# A minibinder at the surface of KdsC

The starting design is a 73-residue helical minibinder set against the bacterial enzyme 3-deoxy-D-manno-octulosonate 8-phosphate phosphatase, KdsC. Its N-terminal loop runs alongside a target loop, helix 1 meets the target's N-terminus, and helix 2 lies across the surface between them.

Target sequence: MNFSKQIRNFSQSCKKIKLLLFDCDGVLTDGRIVLGSNGLEMKFFSTVDGMGIKLWHDAGLIAGCITGRASEALEKRALELKFEELHQKIAKKDEVLAEIMKRRGLAADEIAYIGDDVNDLPVGIKVGLFFVPANHHVSVRPYADYILSTAGGEGVIREVVDIILSHQNLLEKVIFENYIRC

Starting design: QILPDLDDLDPGLLAKMERAVEEARRRLGNTEDERQFGVRADKAMKKLVYLNPETAPQMTEEEMAEYFVRELR

All structures and effects on binding described here come from a computer model, and none has been measured. Each mutant is built from the best design so far, the incumbent, and compared with it. Residues belong to the binder unless marked as the target's.

## The N-terminal loop and the helical face

What happens with serine in place of Asp7 and valine in place of Asp42? Asp7 makes a backbone hydrogen bond with target Arg8. Asp42 forms a salt bridge with that arginine and hydrogen-bonds to the backbone of target Gln6 and Ile7.

The mutant outperforms the start in silico and becomes the incumbent. Ser7 grazes target Asn9, Val42 lightly meets target Phe3 and Ile7, and Glu18 loses its own salt bridge to target Arg8. A nonpolar residue may suit the neighborhood of position 42 better than a charge, though either replacement could be responsible.

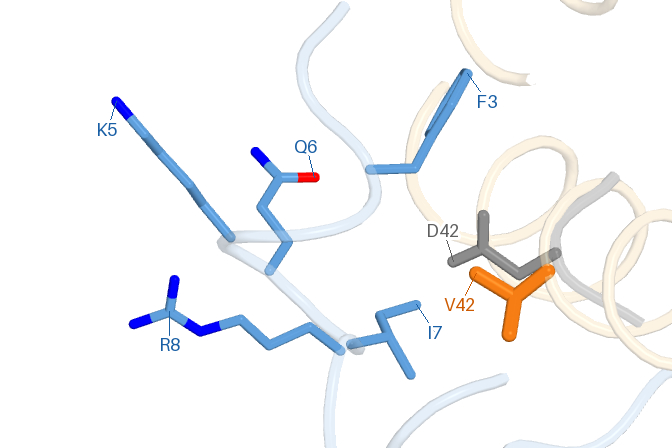
Valine in place of Asp42 near target Phe3, Ile7 and Arg8, with the old side chain gray, the new one orange and target residues blue. In every panel, a dashed line is a polar contact in that particular model; the discussion ignores those that don't recur across predictions.

How does the design take alanine in place of Ile2, arginine in place of Glu22 and isoleucine in place of Val39? Ile2 touches target Phe10 and Tyr146, Glu22 meets target Met1 and Phe3, and Val39 nestles among target Ala108, Asp109, Lys126, Val127 and Gly128.

It underperforms badly in silico. Ala2 keeps its partners, but Arg22 drops a hydrogen bond to the backbone of target Met1, and Ile39 retains only target Ala108 and Asp109. That a larger residue reaches less of the target suggests a tight site.

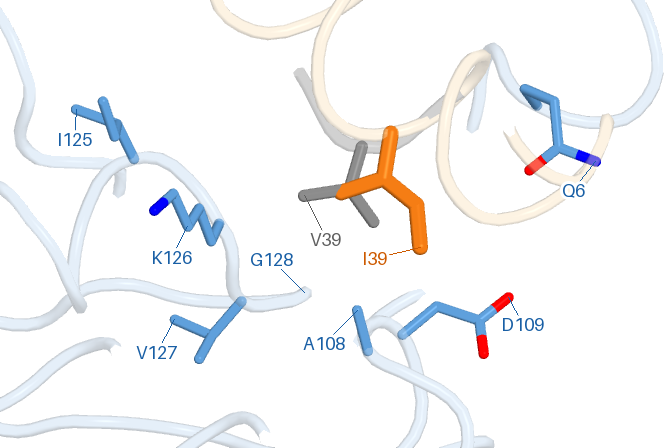
Isoleucine in place of Val39, with target Ala108, Asp109, Lys126 and Val127.

What about phenylalanine in place of Glu22 and histidine in place of Arg35? Glu22 hydrogen-bonds to the backbone of target Met1, while Arg35 forms salt bridges with target Asp109 and Glu110.

In silico, this pair underperforms by a wide margin. Phe22 only rests against target Met1, and His35 hydrogen-bonds to target Asp109 without either salt bridge. Short and mostly neutral, histidine is probably a poor match for this acidic patch.

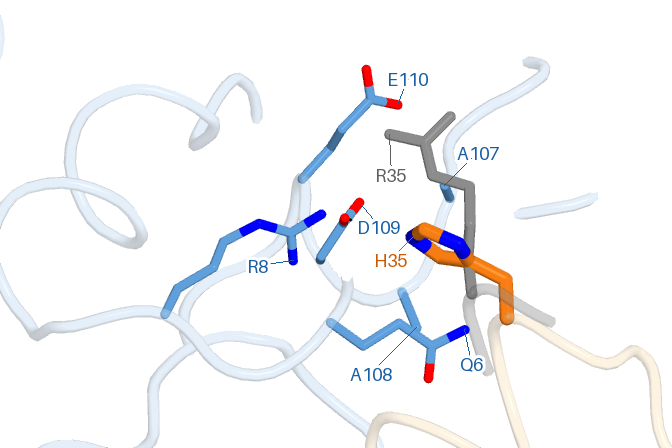
Histidine in place of Arg35 beside target Asp109 and Glu110.

What follows from glutamate in place of Asp5, aspartate in place of Gln36 and alanine in place of Glu66? Asp5 touches target Asn9 and hydrogen-bonds to the backbone of target Phe10. Gln36 bonds to the backbone of target Lys126, and Glu66, on helix 3, has no lasting contact.

The mutant outperforms the incumbent in silico, and all three replacements are carried forward. Glu5 keeps its hydrogen bond and also leans on target Phe10, Asp36 bonds to the backbone of target Ala108 instead, and Leu6 now reaches target Ile7. Ala66 stays clear, so the two acidic residues are the likelier contributors.

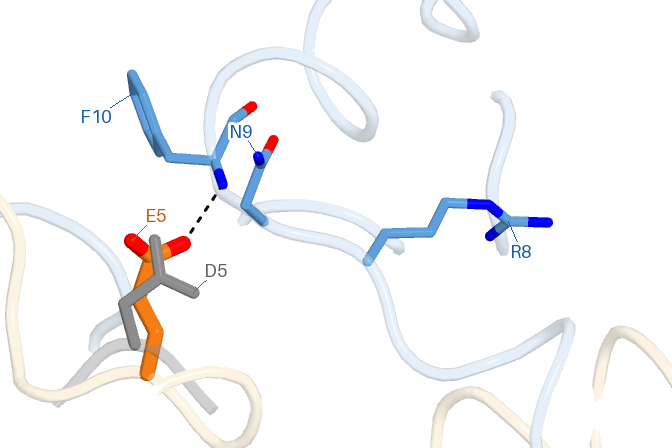
Glutamate in place of Asp5 near target Asn9 and Phe10.

How does a mutant fare with alanine in place of Leu3, glutamine in place of Arg25, glycine in place of Ala41 and isoleucine in place of Met64? Leu3 covers target Ala144, Asp145 and Ile147 and pairs with the backbone of that aspartate. Arg25 touches target Met1, Ala41 touches target Phe3, and Met64 has no steady partner.

It outperforms in silico and takes over as incumbent. Ala3 preserves the backbone pairing, Gln25 and Gly41 only brush their partners, and Ile64 makes no lasting contact. Meanwhile, Glu18 gains target Ser4 and Ile7, and Glu22 hydrogen-bonds to the backbone of target Phe3. Smaller side chains may let the target's N-terminus settle against helix 1.

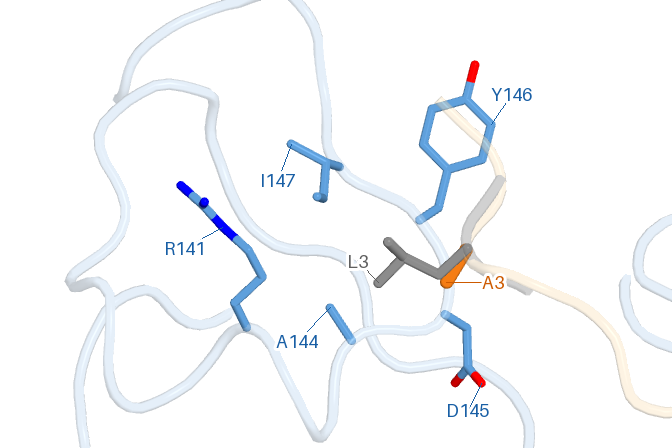
Alanine in place of Leu3, with target Ala144, Asp145 and Ile147.

## Around target Phe3 and Asp145

What is the effect of arginine in place of Lys16, alanine in place of Gly41 and phenylalanine in place of Tyr67? Of the old residues, only Gly41 meets the target, skimming its Phe3.

The mutant underperforms in silico. Arg16 and Phe67 stay off the interface, while Ala41 presses on target Phe3. Glu22 loses its hydrogen bond to that residue, and Arg35 sits less closely against the acidic patch. The added methyl group may nudge the target's N-terminus aside.

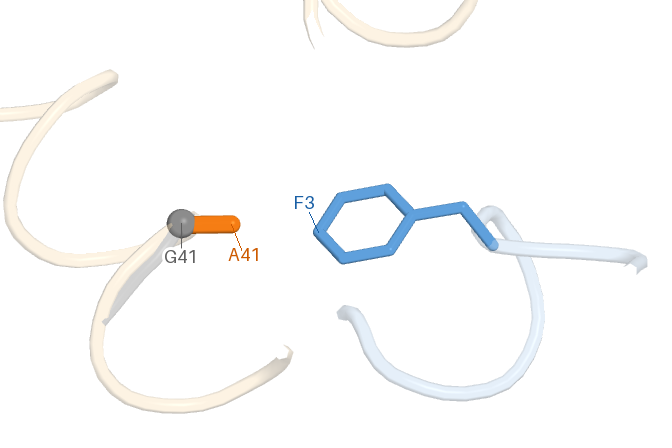
Alanine in place of Gly41 next to target Phe3.

What if the design has valine in place of Ala3, arginine in place of Gln25, aspartate in place of Val42 and methionine in place of Ile64? Ala3 pairs with target Asp145, Gln25 grazes target Met1, Val42 lies against target Phe3 and Ile7, and Ile64 has no steady contact.

It severely underperforms in silico, and the model cannot place it reliably on the target. Three replacements restore starting residues, which casts suspicion on Val3, whose branching close to the backbone might disturb the pairing. Returning a charge to position 42 could also matter.

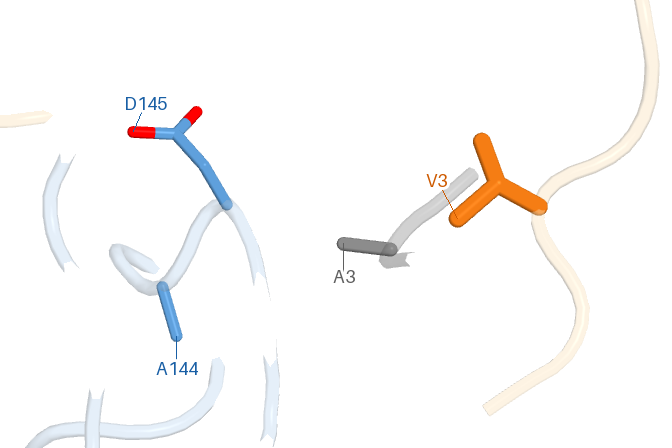
Valine in place of Ala3 near target Ala144 and Asp145, with the mutant overlaid on the incumbent's pose.

What comes of glycine in place of Gln1, proline in place of Ile2, asparagine in place of Gly38 and alanine in place of Gly41? Gln1 pairs with the backbone of target Ile147, and Ile2 touches target Phe10 and Tyr146. Both glycines skim target Phe3, and Gly38 also brushes target Gln6.

The incumbent stays, as this mutant underperforms in silico. Gly1 keeps the pairing, but Pro2 loses target Phe10. Asn38 hydrogen-bonds to target Gln6 and joins Ala41 against target Phe3, from which Glu22 disengages. Crowding around that ring is again a plausible cause.

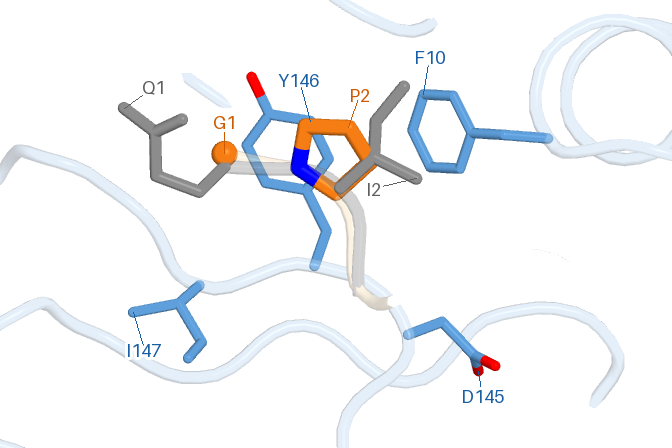
Glycine in place of Gln1 and proline in place of Ile2, with target Phe10, Tyr146 and Ile147.

What about aspartate in place of Glu22 and methionine in place of Leu51? Glu22 hydrogen-bonds to the backbone of target Phe3, and Leu51 rests on target Pro142.

In silico, the mutant underperforms. Both new residues touch the same partners, but the hydrogen bond is gone. Aspartate keeps the charge and probably lacks the reach.

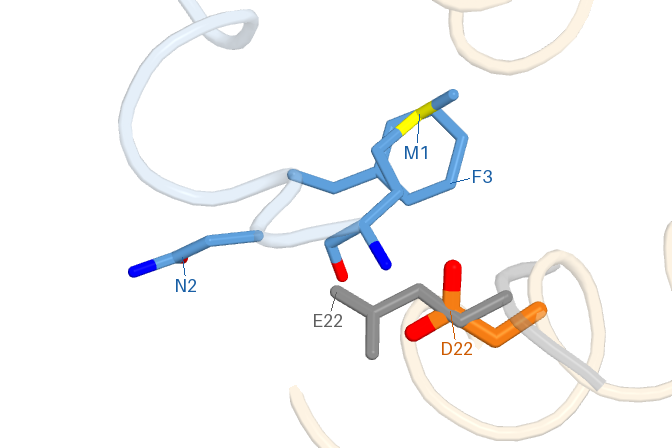
Aspartate in place of Glu22 beside target Met1, Asn2 and Phe3.

## The start of helix 2 and the loop

How does the interface respond to valine in place of Ala3, tyrosine in place of Arg35, leucine in place of Asp36 and tryptophan in place of Arg40? Ala3 pairs with target Asp145, Arg35 bridges to target Asp109 and Glu110, Asp36 bonds to the backbone of target Ala108, and Arg40 leans on target Lys126.

This mutant underperforms drastically in silico, with no dependable bound arrangement. Bulky, uncharged groups probably suit this polar stretch poorly, although Val3 is also a suspect.

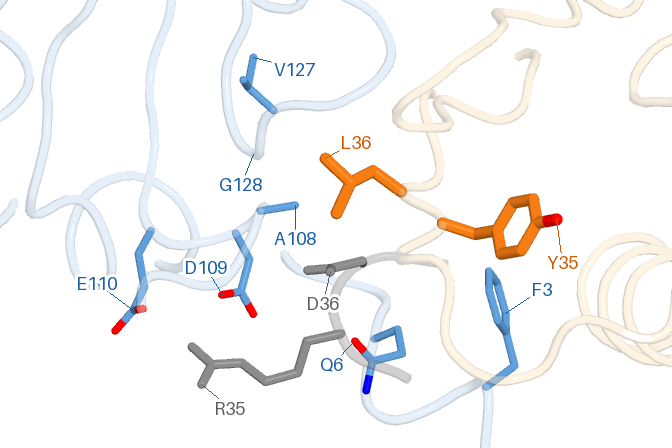
Tyrosine in place of Arg35 and leucine in place of Asp36 near target Ala108, Asp109 and Glu110, overlaid on the incumbent's pose.

What happens with glutamine in place of Ala3 and glutamate in place of Leu14? Ala3 sits against target Asp145, and Leu14 just reaches target Ile7.

The pair underperforms heavily in silico. Yet Gln3 adds a hydrogen bond to the backbone of target Arg141, and Glu14 forms a salt bridge with target Arg8. Glu18 and Glu22 both loosen their hold on target Phe3, so the new polar contacts may come at the expense of a more valuable fit.

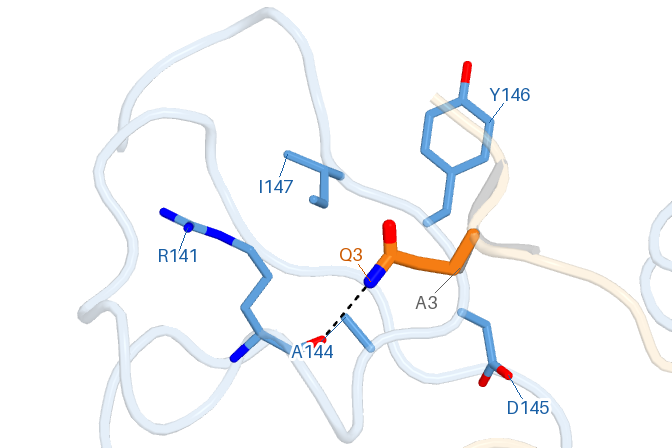
Glutamine in place of Ala3, with target Arg141, Asp145 and Ile147.

And glutamine in place of Glu34 together with leucine in place of Phe37? Both old residues lie against target Met1.

The result in silico is a mutant that greatly underperforms. Gln34 keeps its contact, while Leu37 leaves target Met1 and only grazes target Phe3. Losing an aromatic surface beside methionine may hurt, but such modest contact changes do not explain the size of the drop.

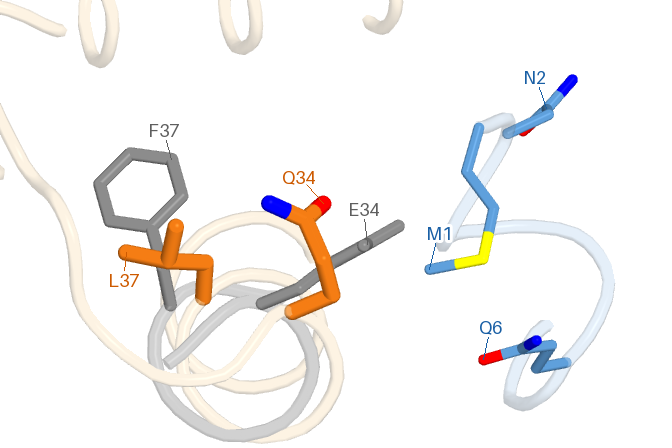
Glutamine in place of Glu34 and leucine in place of Phe37 near target Met1, Asn2 and Gln6.

What do lysine in place of Gln1, phenylalanine in place of Glu34 and valine in place of Met45 do? Gln1 pairs with target Ile147, Glu34 touches target Met1, and Met45 supports target Phe3.

Together they underperform sharply in silico. Lys1 keeps the pairing, and Phe34 spreads over target Met1, Asn2 and Phe3. Val45, however, hardly reaches that ring, Glu22 loses its hydrogen bond, and Tyr50 leaves target Pro142. Adding bulk on one side of the ring while removing support on another may shift the binder.

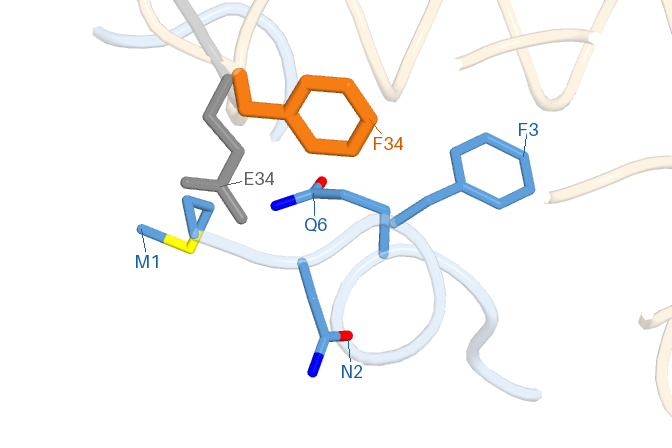
Phenylalanine in place of Glu34, with target Met1, Asn2 and Phe3.

## The far end of helix 2

What follows from leucine in place of Glu5, tryptophan in place of Val21 and glutamine in place of Lys47? Glu5 hydrogen-bonds to the backbone of target Phe10, Val21 touches target Phe3, and Lys47 hydrogen-bonds to target Tyr143.

The mutant underperforms by a long way in silico, and its position on the target is uncertain. Leucine has no side-chain group for hydrogen bonding, tryptophan may be too large, and glutamine is shorter than lysine. Any of these could contribute.

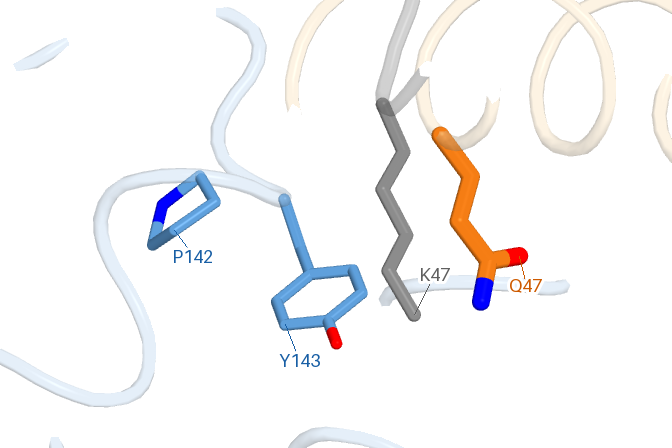
Glutamine in place of Lys47 near target Pro142 and Tyr143.

How about aspartate in place of Arg40 and leucine in place of Tyr50? Arg40 lies along target Lys126, and Tyr50 rests on target Pro142.

It strongly underperforms in silico, leaving no trustworthy complex to inspect. Although aspartate complements lysine in charge, arginine's long chain may matter more here. Leucine also gives up the flat aromatic face that often suits proline.

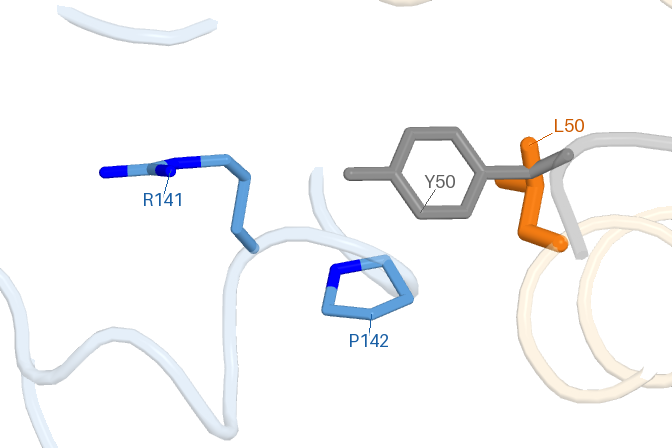
Leucine in place of Tyr50 beside target Arg141 and Pro142.

## Helix 1 and its neighbors

What is the effect of histidine in place of Glu18, isoleucine in place of Gln25 and methionine in place of Val42? Glu18 touches target Phe3, Ser4 and Ile7, Gln25 brushes target Met1, and Val42 meets target Phe3 and Ile7.

In silico, the mutant underperforms substantially. Ile25 sits more firmly on target Met1, but His18 loses target Ile7, Met42 loses target Phe3, and Lys47 no longer hydrogen-bonds to target Tyr143. Shape seems to count at position 42, beyond simply being nonpolar.

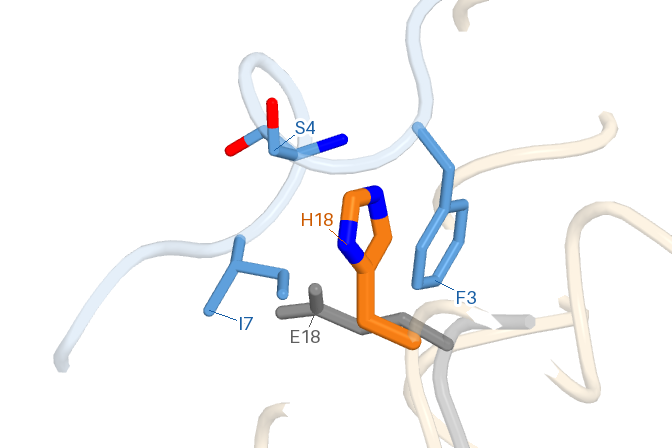
Histidine in place of Glu18, with target Phe3, Ser4 and Ile7.

What happens with histidine in place of Glu5, valine in place of Leu6, aspartate in place of Glu18 and threonine in place of Val39? Glu5 bonds to target Phe10, Leu6 and Glu18 both touch target Ile7, and Val39 sits between target Ala108 and Val127.

The combination underperforms steeply in silico. Asp18 gains hydrogen bonds to the backbone of target Phe3 and Ser4, but His5 only grazes target Arg8, Val6 loses contact, and Thr39 keeps just target Ala108. Threonine resembles valine in shape, so the site may need nonpolar character as well as the right size.

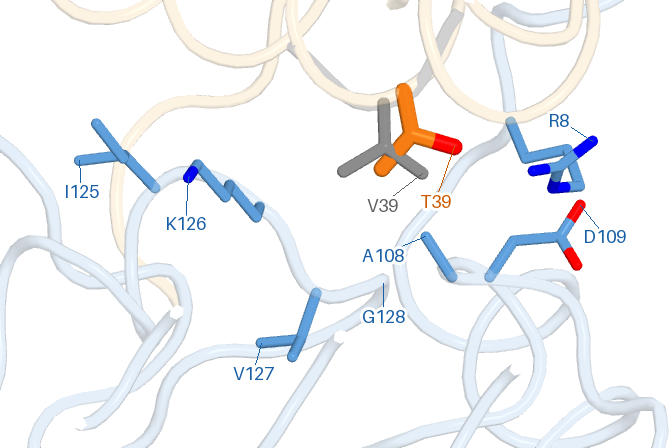
Threonine in place of Val39 among target Ala108, Asp109, Lys126 and Val127.

## The whole interface

The best design is the incumbent established by the fifth mutant, and it far outperforms the start in silico, with a confidently modelled interface. It carries Ala3, Glu5, Ser7, Gln25, Asp36, Gly41, Val42, Ile64 and Ala66.

Final design: QIAPELSDLDPGLLAKMERAVEEAQRRLGNTEDERDFGVRGVKAMKKLVYLNPETAPQMTEEEIAAYFVRELR

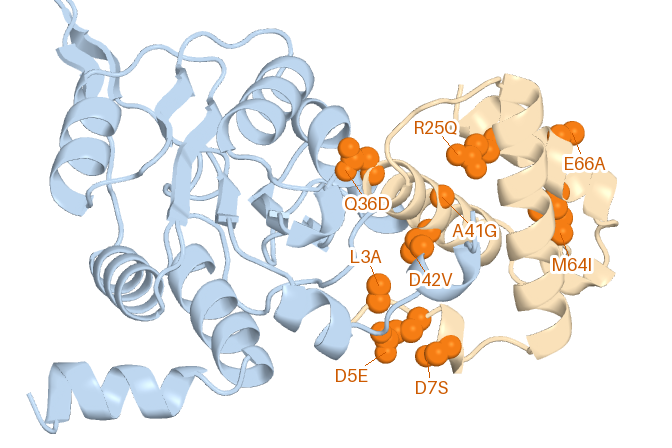
The final complex, with the target pale blue, the binder pale orange and side chains that differ from the start as orange spheres.

Because replacements come in groups, preferences at single positions remain inferences. The predictions favor a close fit around target Phe3 and Ile7, with compact valines at 21 and 42, methionine at 45, room left by glycines at 38 and 41, and glutamates at 18 and 22. Phe37 covers neighboring target Met1. In the loop, they favor backbone pairing with target Asp145 and Ile147, a small residue at 3 and glutamate at 5.

Along helix 2, they favor arginine at 35 for target Asp109 and Glu110, aspartate at 36 for the backbone of target Ala108, valine in the snug site at 39 and arginine at 40. Lys47 and the aromatic Tyr50 meet target Tyr143 and Pro142. Lys43 and Lys46 form salt bridges with target Asp145, though neither is varied.

The predictions argue against crowding target Phe3, enlarging Val39 or making it polar, removing the charge at 35, and pursuing salt bridges to target Arg8 at the expense of the surrounding fit.